# Fitting a helical minibinder to a cyclophilin TM1367-like domain

This site on a cyclophilin TM1367-like domain-containing protein posed a problem of mixed chemistry. Its strands carried arginines, while its loops offered glutamates and some hydrophobic side chains. Covering such a surface with an 88-residue minibinder meant burying nonpolar atoms without leaving charges cut off from both water and a partner. All structures and binding effects here were computed, and none was tested experimentally.

Target sequence: MKLRIKSDSLRIRVGRSELERFLREGRIEDTIHFGAAPEARLTYALEASPVEAAQTQVRYSPQEVAVVLTPGQIRQWNQKEEVGVYTQVPLAPGSALEVVVEKDFACLDRDDEDNKDTFANPHTTACQAG

Starting binder: GAREIIRRLLAAREEYKVFPRDPEIKARLGEAYEEAYDYLISEIGQTVSAAWDYEDDPDSPKAQKYIRRGERLRALARRYRRKLRALQ

Modelled complex:
Amino acid sequence: MKLRIKSDSLRIRVGRSELERFLREGRIEDTIHFGAAPEARLTYALEASPVEAAQTQVRYSPQEVAVVLTPGQIRQWNQKEEVGVYTQVPLAPGSALEVVVEKDFACLDRDDEDNKDTFANPHTTACQAG
Amino acid sequence: GAREIIRRLLAAREEYKVFPRDPEIKARLGEAYEEAYDYLISEIGQTVSAAWDYEDDPDSPKAQKYIRRGERLRALARRYRRKLRALQ
């Protein structure tokens, strides 16, 4: 699972097997360690909210950042054509944390020769099954 | 390839216009939409991944090319998914 932080912007990218595990178990996480001390770490996670009406939240504590998606967001995101969830968490009046959760489509080598509008040409390499 | 998938879909749509109650023609139309939809899913992934190479400069001509293509592909995939559900 990939995490990108840029100012008040938080982005998570999730691989195919990670998405399957998330849908099955309701949580996926990874941990980066910054040193030998047990507290020198950050766990970043994607979680399913049990509450249908809740907005997307970011749960923060020391050593943890978790993006919490609503059941409705998860159902929409699980459509094959959908790429991600694009939302915001209010911070202060006129200020928000940008939150982006996307499917990771990383294994691509691009050929530009057949860029027809009806369908994209199949010359581009699909991600290999792992 | 993509041209064959499009040809099969257009042919199946023409048959369906003539024989909309024929269950075999309806089934062939559903199969043609499903094949086209699966192809679009693969192309969306590839196009979105290419757009990410330019995510720090989204106004560049290269970024806009992939972003717009991704938008068109997703819109078409949603339309085909709706067509499939309507045939059920």
């Amino acid at each position: 699972m990939k995490l990108r932080i840029k100012s008040d912007s938080l982005r998570i990218r999730v691989g195919r097997s990670e998405l399957e595990r998330f849908l099955r178990e309701g949580r996926i996480e990874d941990t980066i360690h910054f040193g030998a001390a047990p507290e020198a770490r950050l766990t970043y996670a994607l979680e399913a909210s049990p509450v249908e009406a809740a907005q997307t939240q970011v749960r923060y504590s020391p050593q943890e950042v978790a993006v919490v998606l609503t059941p409705g967001q998860i159902r929409q995101w699980n459509q094959k054509e959908e790429v991600g969830v694009y939302t915001q968490v209010p911070l202060a009046p006129g200020s928000a944390l940008e939150v982006v959760v996307e499917k990771d489509f990383a294994c691509l080598d691009r050929d530009d020769e057949d860029n027809k509008d009806t369908f994209a040409n199949p010359h581009t390499t699909a991600c290999q099954a792992g | 390839g993509a041209r064959e998938i499009i040809r099969r879909l257009l042919a199946a749509r023409e048959e369906y216009k003539v024989f909309p109650r024929d269950p075999e023609i309806k089934a062939r139309l559903g199969e043609a939409y499903e094949e086209a939809y699966d192809y679009l899913i693969s192309e969306i992934g590839q196009t979105v991944s290419a757009a990410w190479d330019y995510e720090d400069d989204p106004d560049s001509p290269k970024a806009q090319k992939y972003i717009r293509r991704g938008e068109r592909l997703r819109a078409l995939a949603r339309r085909y998914r709706r067509k499939l559900r309507a045939l059920q």

Each step made substitutions in the working design, the best binder up to that point, and was judged against it.

## 1. Positions 6, 43 and 80

The binder received glycine in place of Ile6, arginine in place of Glu43 and asparagine in place of Tyr80. Ile6 had rested against target Thr118 and Phe119, while Glu43 grazed target Asn121 and Tyr80 grazed Phe119.

Predicted binding was essentially unchanged, so the starting design stayed. Arg43 formed a salt bridge with target Glu113, but the packing at position 6 vanished, the binder shifted, and its Ser49 lost a hydrogen bond to the target Phe105 backbone. Gains and losses may have cancelled.

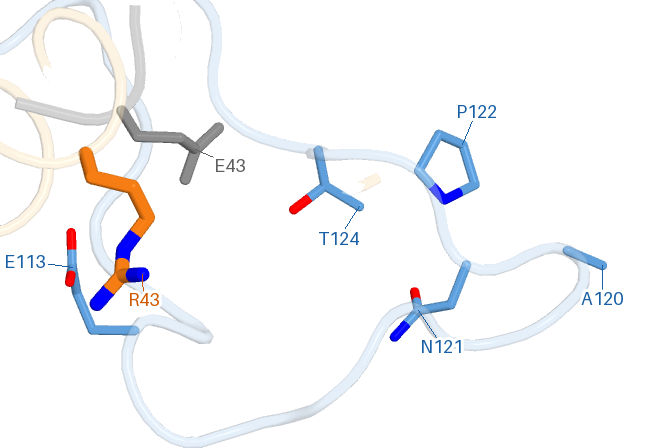
Arginine (orange) in place of Glu43 (gray), with target residues including Glu113 and Asn121 in blue. The close-ups each come from a single predicted structure, whose polar contacts are dashed; the discussion ignores those that don't recur across predictions.

## 2. Positions 43, 55 and 77

This step put aspartate in place of Glu43, isoleucine in place of Glu55 and proline in place of Ala77. Glu55, in a loop, had paired with target Arg4, Arg11 and Arg13, and Ala77 had touched target Glu81.

The variant was predicted to bind more weakly and could not be placed reliably. Lost charge pairing and a proline disrupting helix 3 were both plausible causes.

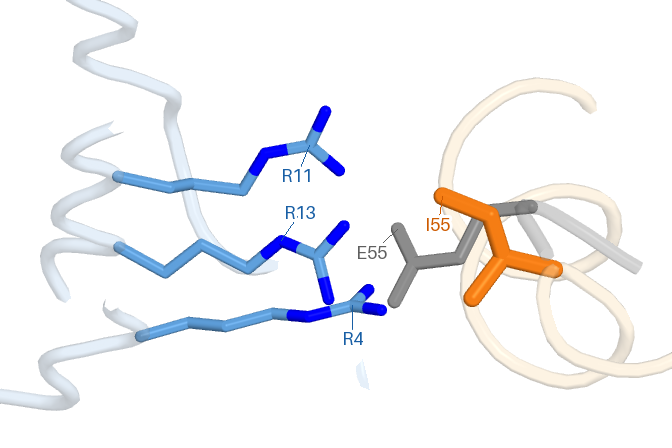
Isoleucine in place of Glu55, overlaid on the earlier pose, with target Arg4, Arg11 and Arg13.

## 3. Positions 38, 43 and 81

Methionine went in place of Asp38, Glu43 and Arg81. The acids had only brushed the target, whereas binder Arg81 had formed a salt bridge with target Glu81.

The combination underperformed in silico, with no dependable binding geometry. Uncharged methionine could not have kept that bridge, which may have mattered.

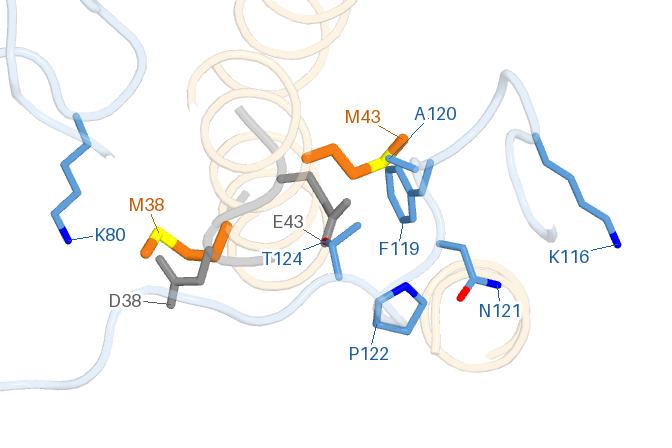
Methionines in place of Glu43 and Asp38, overlaid on the earlier pose, with target residues including Lys80 and Asn121.

## 4. Positions 3, 72 and 78

Next came alanine in place of Arg3, serine in place of Arg72 and glutamate in place of Arg78. Arg3 had no regular partner, but Arg72 and Arg78, on helix 3, had paired with target Asp117 and Glu82, respectively.

Predicted binding was weaker and the placement uncertain. The reversed charge at position 78 probably repelled the target's acidic loop.

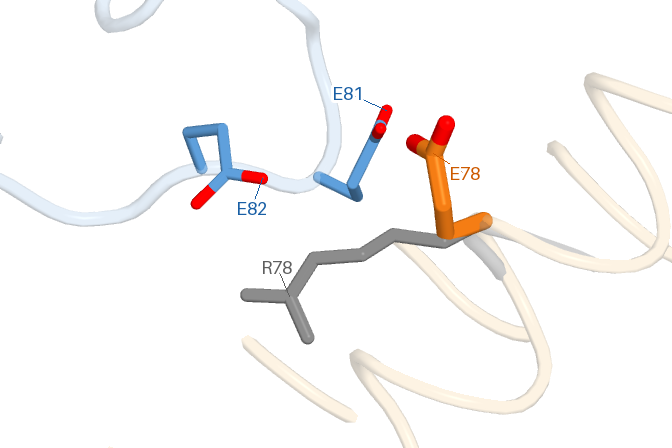
Glutamate in place of Arg78, overlaid on the earlier pose, with target Glu81 and Glu82.

## 5. Positions 46 and 85

The substitutions were glycine in place of Gln46 and aspartate in place of Arg85. Gln46 had touched target Leu108 and hydrogen-bonded to Thr124, while Arg85 skimmed target Gln79.

The pair was predicted to impair binding, and no clear arrangement emerged. Glycine may have both removed contacts and loosened helix 2.

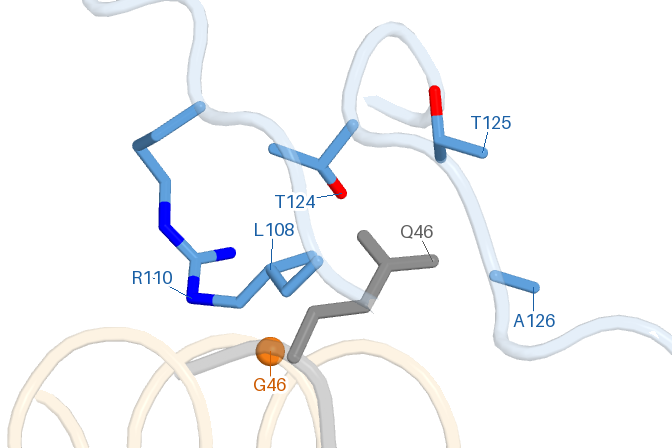
Glycine in place of Gln46, overlaid on the earlier pose, with target residues including Leu108 and Thr124.

## 6. Positions 55, 73 and 77

This variant carried glutamine in place of Glu55, tyrosine in place of Leu73 and lysine in place of Ala77. Glu55 had engaged the target's arginines, Leu73 had grazed target Ala120, and Ala77 had touched target Glu81.

It was predicted to bind more weakly, and its contacts were unresolved. As in step 2, losing the charge at position 55 or crowding position 77 could have been responsible.

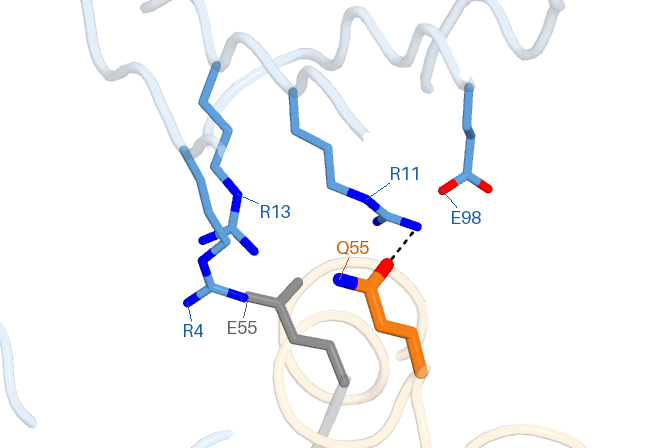
Glutamine in place of Glu55, with target Arg4, Arg11, Arg13 and Glu98.

## 7. Positions 41 and 43

Helix 2 took glutamate in place of Ile41 and aspartate in place of the lightly engaged Glu43. Ile41 had lain against target Lys80 and Glu81.

The design underperformed in silico and lacked a trustworthy pose. An acid beside target Glu81 was probably a poor exchange for nonpolar packing.

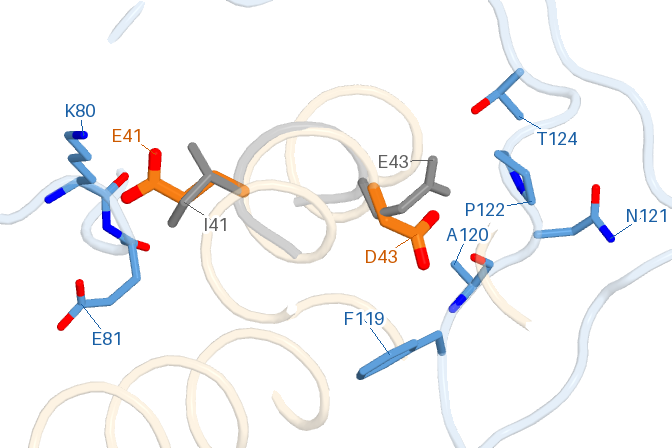
Aspartate in place of Glu43 and glutamate in place of Ile41, overlaid on the earlier pose, with target residues including Lys80, Glu81 and Asn121.

## 8. Positions 37 and 78

Methionine went in place of Tyr37 and alanine in place of Arg78. Tyr37 had leaned on target Lys80 and hydrogen-bonded to Glu81, and Arg78 had bridged to target Glu82.

Predicted binding weakened, with no reliable complex to inspect. Both substitutions removed polar partners of the acidic loop, a likely cost.

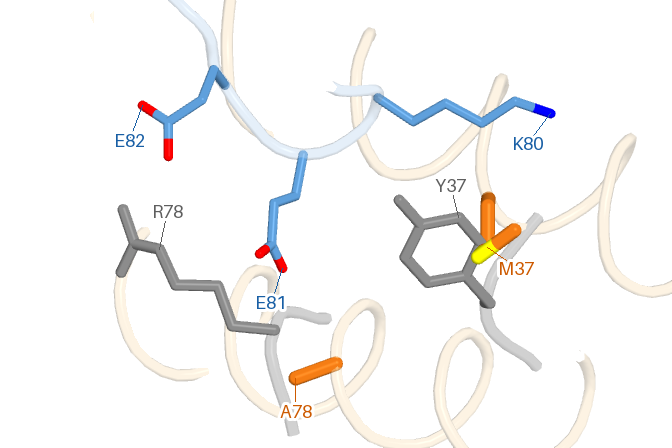
Methionine in place of Tyr37 and alanine in place of Arg78, with target Lys80, Glu81 and Glu82.

## 9. Positions 3 and 81

This step introduced asparagine in place of Arg3 and serine in place of Arg81. Only Arg81 had held a steady contact, its salt bridge to target Glu81.

The substitutions were predicted to impair binding. Although the geometry was uncertain, the missing bridge seemed the likelier cause.

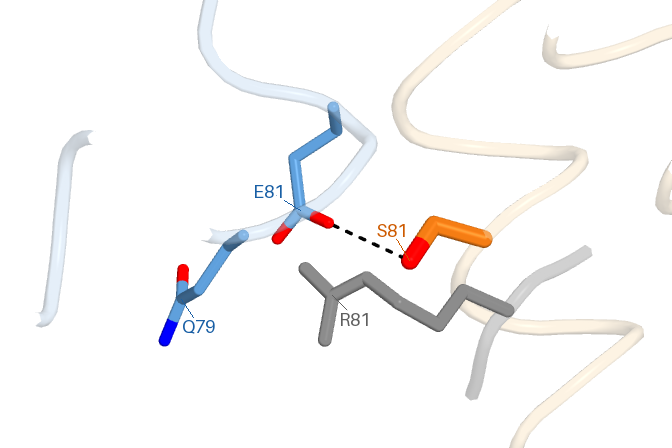
Serine in place of binder Arg81, with target Gln79 and Glu81.

## 10. Positions 41 and 46

The binder received tryptophan in place of Ile41 and asparagine in place of Gln46. Ile41 had contacted target Lys80 and Glu81, and Gln46 had reached target Leu108 and Thr124.

This variant was predicted to bind more weakly and had no convincing placement. Tryptophan may have been too bulky, or asparagine too short.

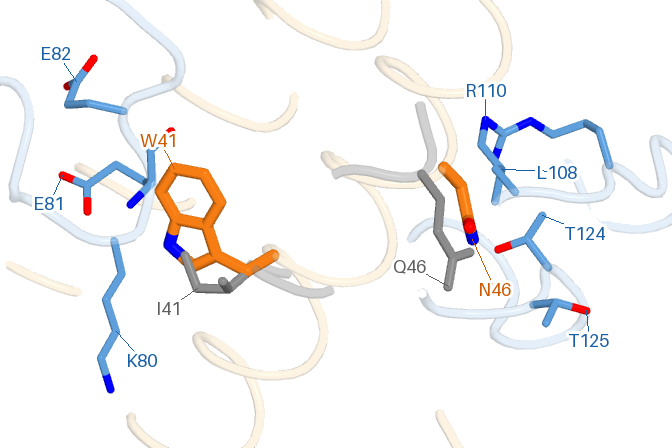
Asparagine in place of Gln46 and tryptophan in place of Ile41, overlaid on the earlier pose, with target residues including Lys80, Glu81 and Thr124.

## 11. Positions 37, 43 and 55

Lysine went in place of Tyr37, and aspartate in place of both Glu43 and Glu55. Tyr37 had met target Lys80 and Glu81, Glu43 had brushed target Asn121, and Glu55 had paired with the target's arginines.

The set underperformed in silico, leaving its contacts unclear. Trading an aromatic ring for a positive charge beside target Lys80 may have hurt, but the aspartates' effects could not be separated.

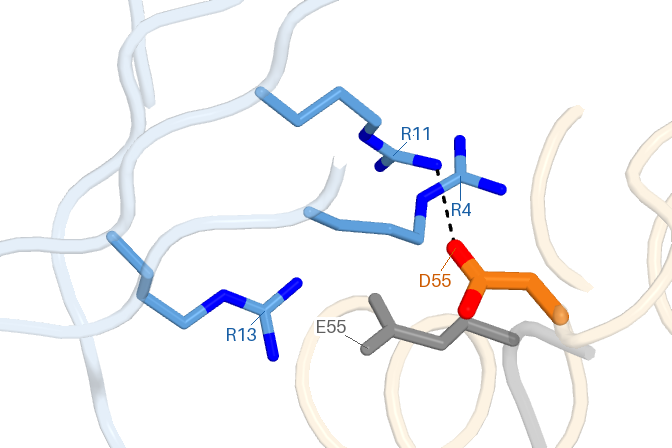
Aspartate in place of Glu55, with target Arg4, Arg11 and Arg13.

## 12. Position 52

The only substitution was asparagine in place of Trp52, whose rings had lain against target Arg13, Glu102, Asp104 and Phe105.

Predicted binding was weaker, and the binder could not be positioned with confidence. This isolated change suggested that the patch needed a broad aromatic face, which can pack against both arginine and phenylalanine.

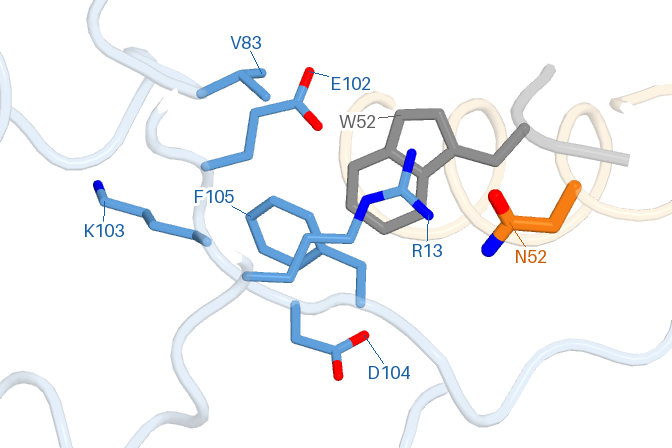
Asparagine in place of Trp52, overlaid on the earlier pose, with target residues including Arg13, Glu102 and Phe105.

## 13. Position 42

Still on the starting sequence, alanine went in place of Ser42, a helix 2 residue without a persistent target contact.

The variant was predicted to bind more tightly and became the working design. Ala42 made no lasting contact either, so contacts did not explain the gain. Alanine's greater helix propensity may have contributed.

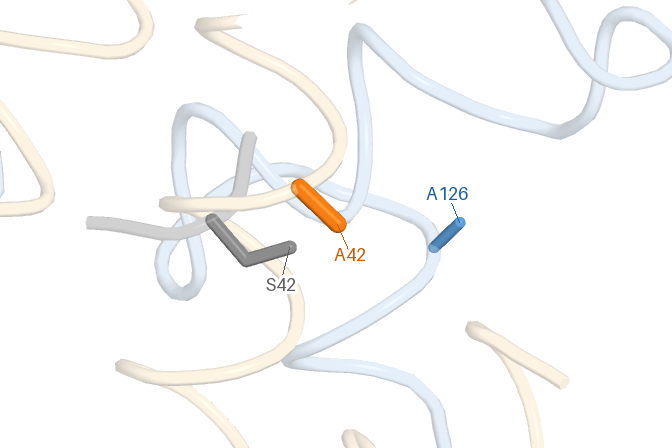
Alanine in place of Ser42, with target Ala126.

## 14. Positions 40 and 81

This step put lysine in place of Leu40 and glutamine in place of Arg81. In the working design, Leu40 had no stable target contact, while Arg81 hydrogen-bonded to target Gln79 and bridged to target Glu81.

Predicted binding was far weaker, with no credible pose, and the pair was dropped. Losing Arg81 again looked costly, though lysine at position 40 might also have disturbed the binder's own packing.

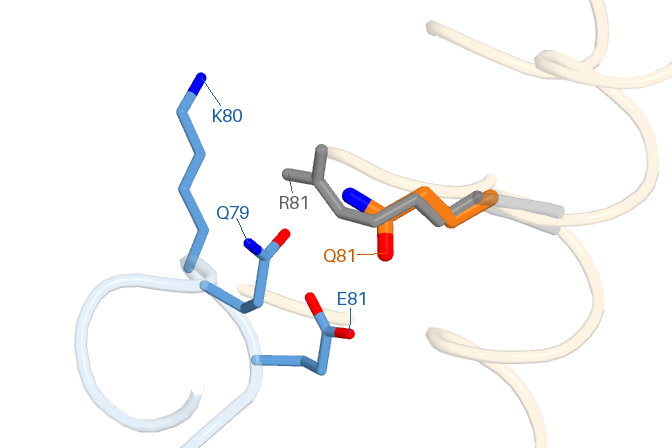
Glutamine in place of binder Arg81, overlaid on the earlier pose, with target Gln79, Lys80 and Glu81.

## 15. Positions 41, 52 and 55

The substitutions were valine in place of Ile41, tyrosine in place of Trp52 and aspartate in place of Glu55. On the target, the old residues had respectively covered Lys80 and Glu81, the Phe105 patch, and the arginine cluster.

The variant outperformed the working design in silico, and all three were kept. Tyr52 still lay against target Arg13, Glu102 and Phe105, and added hydrogen bonds to Glu102 and the Lys103 backbone. Val41 touched target Lys80, Asp55 paired with target Arg11 and Arg13, and binder Ala2 gained contact with target Phe119. A ring bearing a hydroxyl plausibly suited this partly polar patch, although tyrosine was never tested alone.

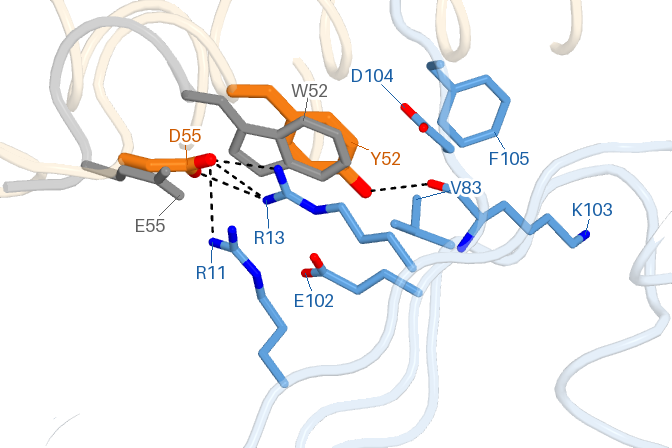
Tyrosine in place of Trp52 and aspartate in place of Glu55, with target residues including Arg11, Arg13, Glu102 and Lys103.

## 16. Positions 48, 50 and 53

Helix 2 received alanine in place of Val48, isoleucine in place of Ala50 and glutamine in place of Asp53. Val48 had touched target Val83 and Phe105, while Ala50 rested on target Arg110 and Asp53 formed a salt bridge with it.

These changes were predicted to improve binding and were carried forward. The binder shifted, Ala48 kept the same partners, and neither Ile50 nor Gln53 held a steady contact. The contacts offered no clear explanation, though a smaller residue at position 48 may have let the helix settle differently.

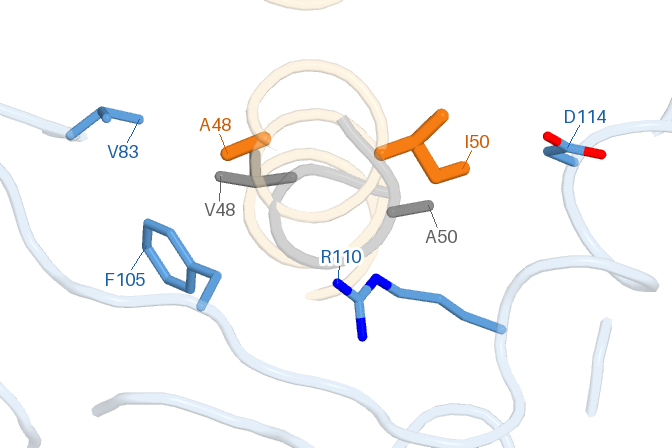
Alanine in place of Val48 and isoleucine in place of Ala50, with target Val83, Phe105, Arg110 and Asp114.

## 17. Positions 30 and 46

Arginine went in place of Gly30 and tyrosine in place of Gln46. Neither old residue consistently touched the target in the working design.

Predicted binding was stronger, and both were retained. Tyr46 settled against target Asn121, His123 and Ala126, while Arg30 found no regular partner. The new aromatic packing was the likelier reason, but replacing a helical glycine could also have helped.

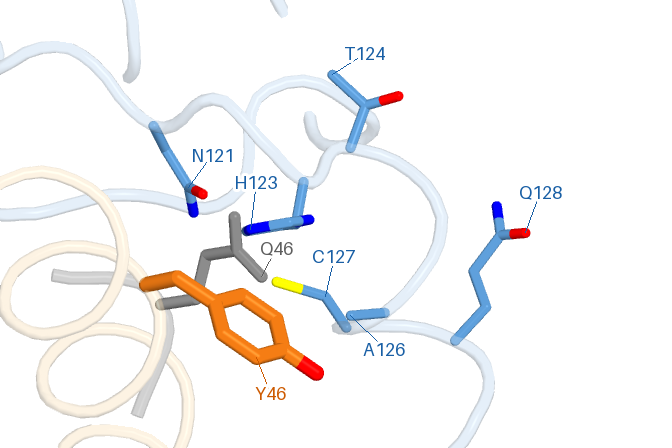
Tyrosine in place of Gln46, with target residues including Asn121, His123 and Ala126.

## 18. Positions 41, 46 and 55

This step put isoleucine in place of Val41, glutamine in place of Tyr46 and glutamate in place of Asp55. Val41 had touched target Lys80 and Glu81, and Tyr46 the target's His123 region. Asp55 had paired with target Arg11 and Arg13, its backbone hydrogen-bonding to target Arg4.

The variant was predicted to bind more weakly and was set aside. Ile41 kept the same partners, Gln46 only skimmed target Thr124, Thr125 and Cys127, and Glu55 bridged to target Arg4 and Arg13. The binder moved, its Tyr37 losing packing against target Glu81 and its Ala42 against target Pro122. Loss of the Tyr46 ring probably contributed, consistent with step 17.

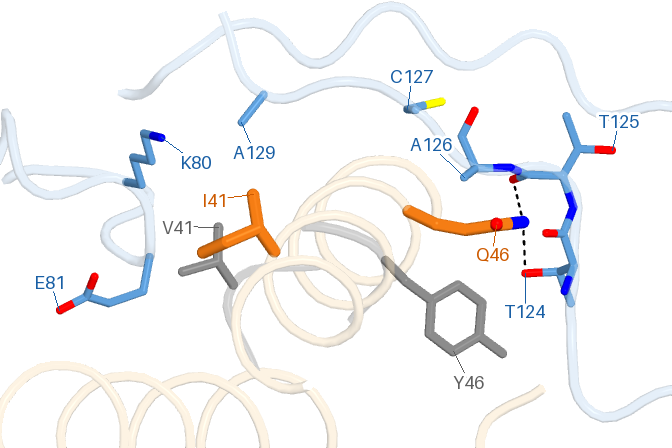
Glutamine in place of Tyr46 and isoleucine in place of Val41, with target residues including Lys80, Glu81 and Thr124.

## What the predictions favored

The best design came from step 17 and was predicted to bind far more tightly than the start, with a confidently modelled interface. It had acquired Arg30, Val41, Ala42, Tyr46, Ala48, Ile50, Tyr52, Gln53 and Asp55.

Final binder: GAREIIRRLLAAREEYKVFPRDPEIKARLREAYEEAYDYLVAEIGYTASIAYQYDDDPDSPKAQKYIRRGERLRALARRYRRKLRALQ

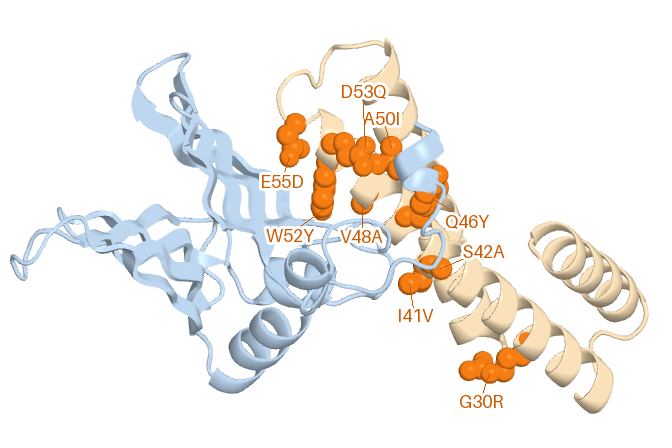
The final complex, with the target pale blue, the binder pale orange and side chains that differ from the start as orange spheres.

The predictions favored aromatic and small nonpolar residues along binder helix 2. Tyr52 covered target Arg13 and Phe105 and hydrogen-bonded to the Lys103 backbone, while Tyr46 lay against the target's His123 region. Compact Val41, Ala42 and Ala48 fitted against target Lys80, Pro122 and Val83, respectively, and Ile50 reached target Ala126.

They also favored complementary polar groups: an acid at binder position 55 for target Arg11 and Arg13, and binder Tyr37, Arg78 and Arg81 for the target's Glu81 and Glu82 loop. The clearest thing to avoid was a small polar residue at position 52. Combined substitutions also argued, less directly, against neutralizing position 55, replacing Tyr37, Ala77, Arg78 or Arg81, and putting an acid or a bulky ring at position 41.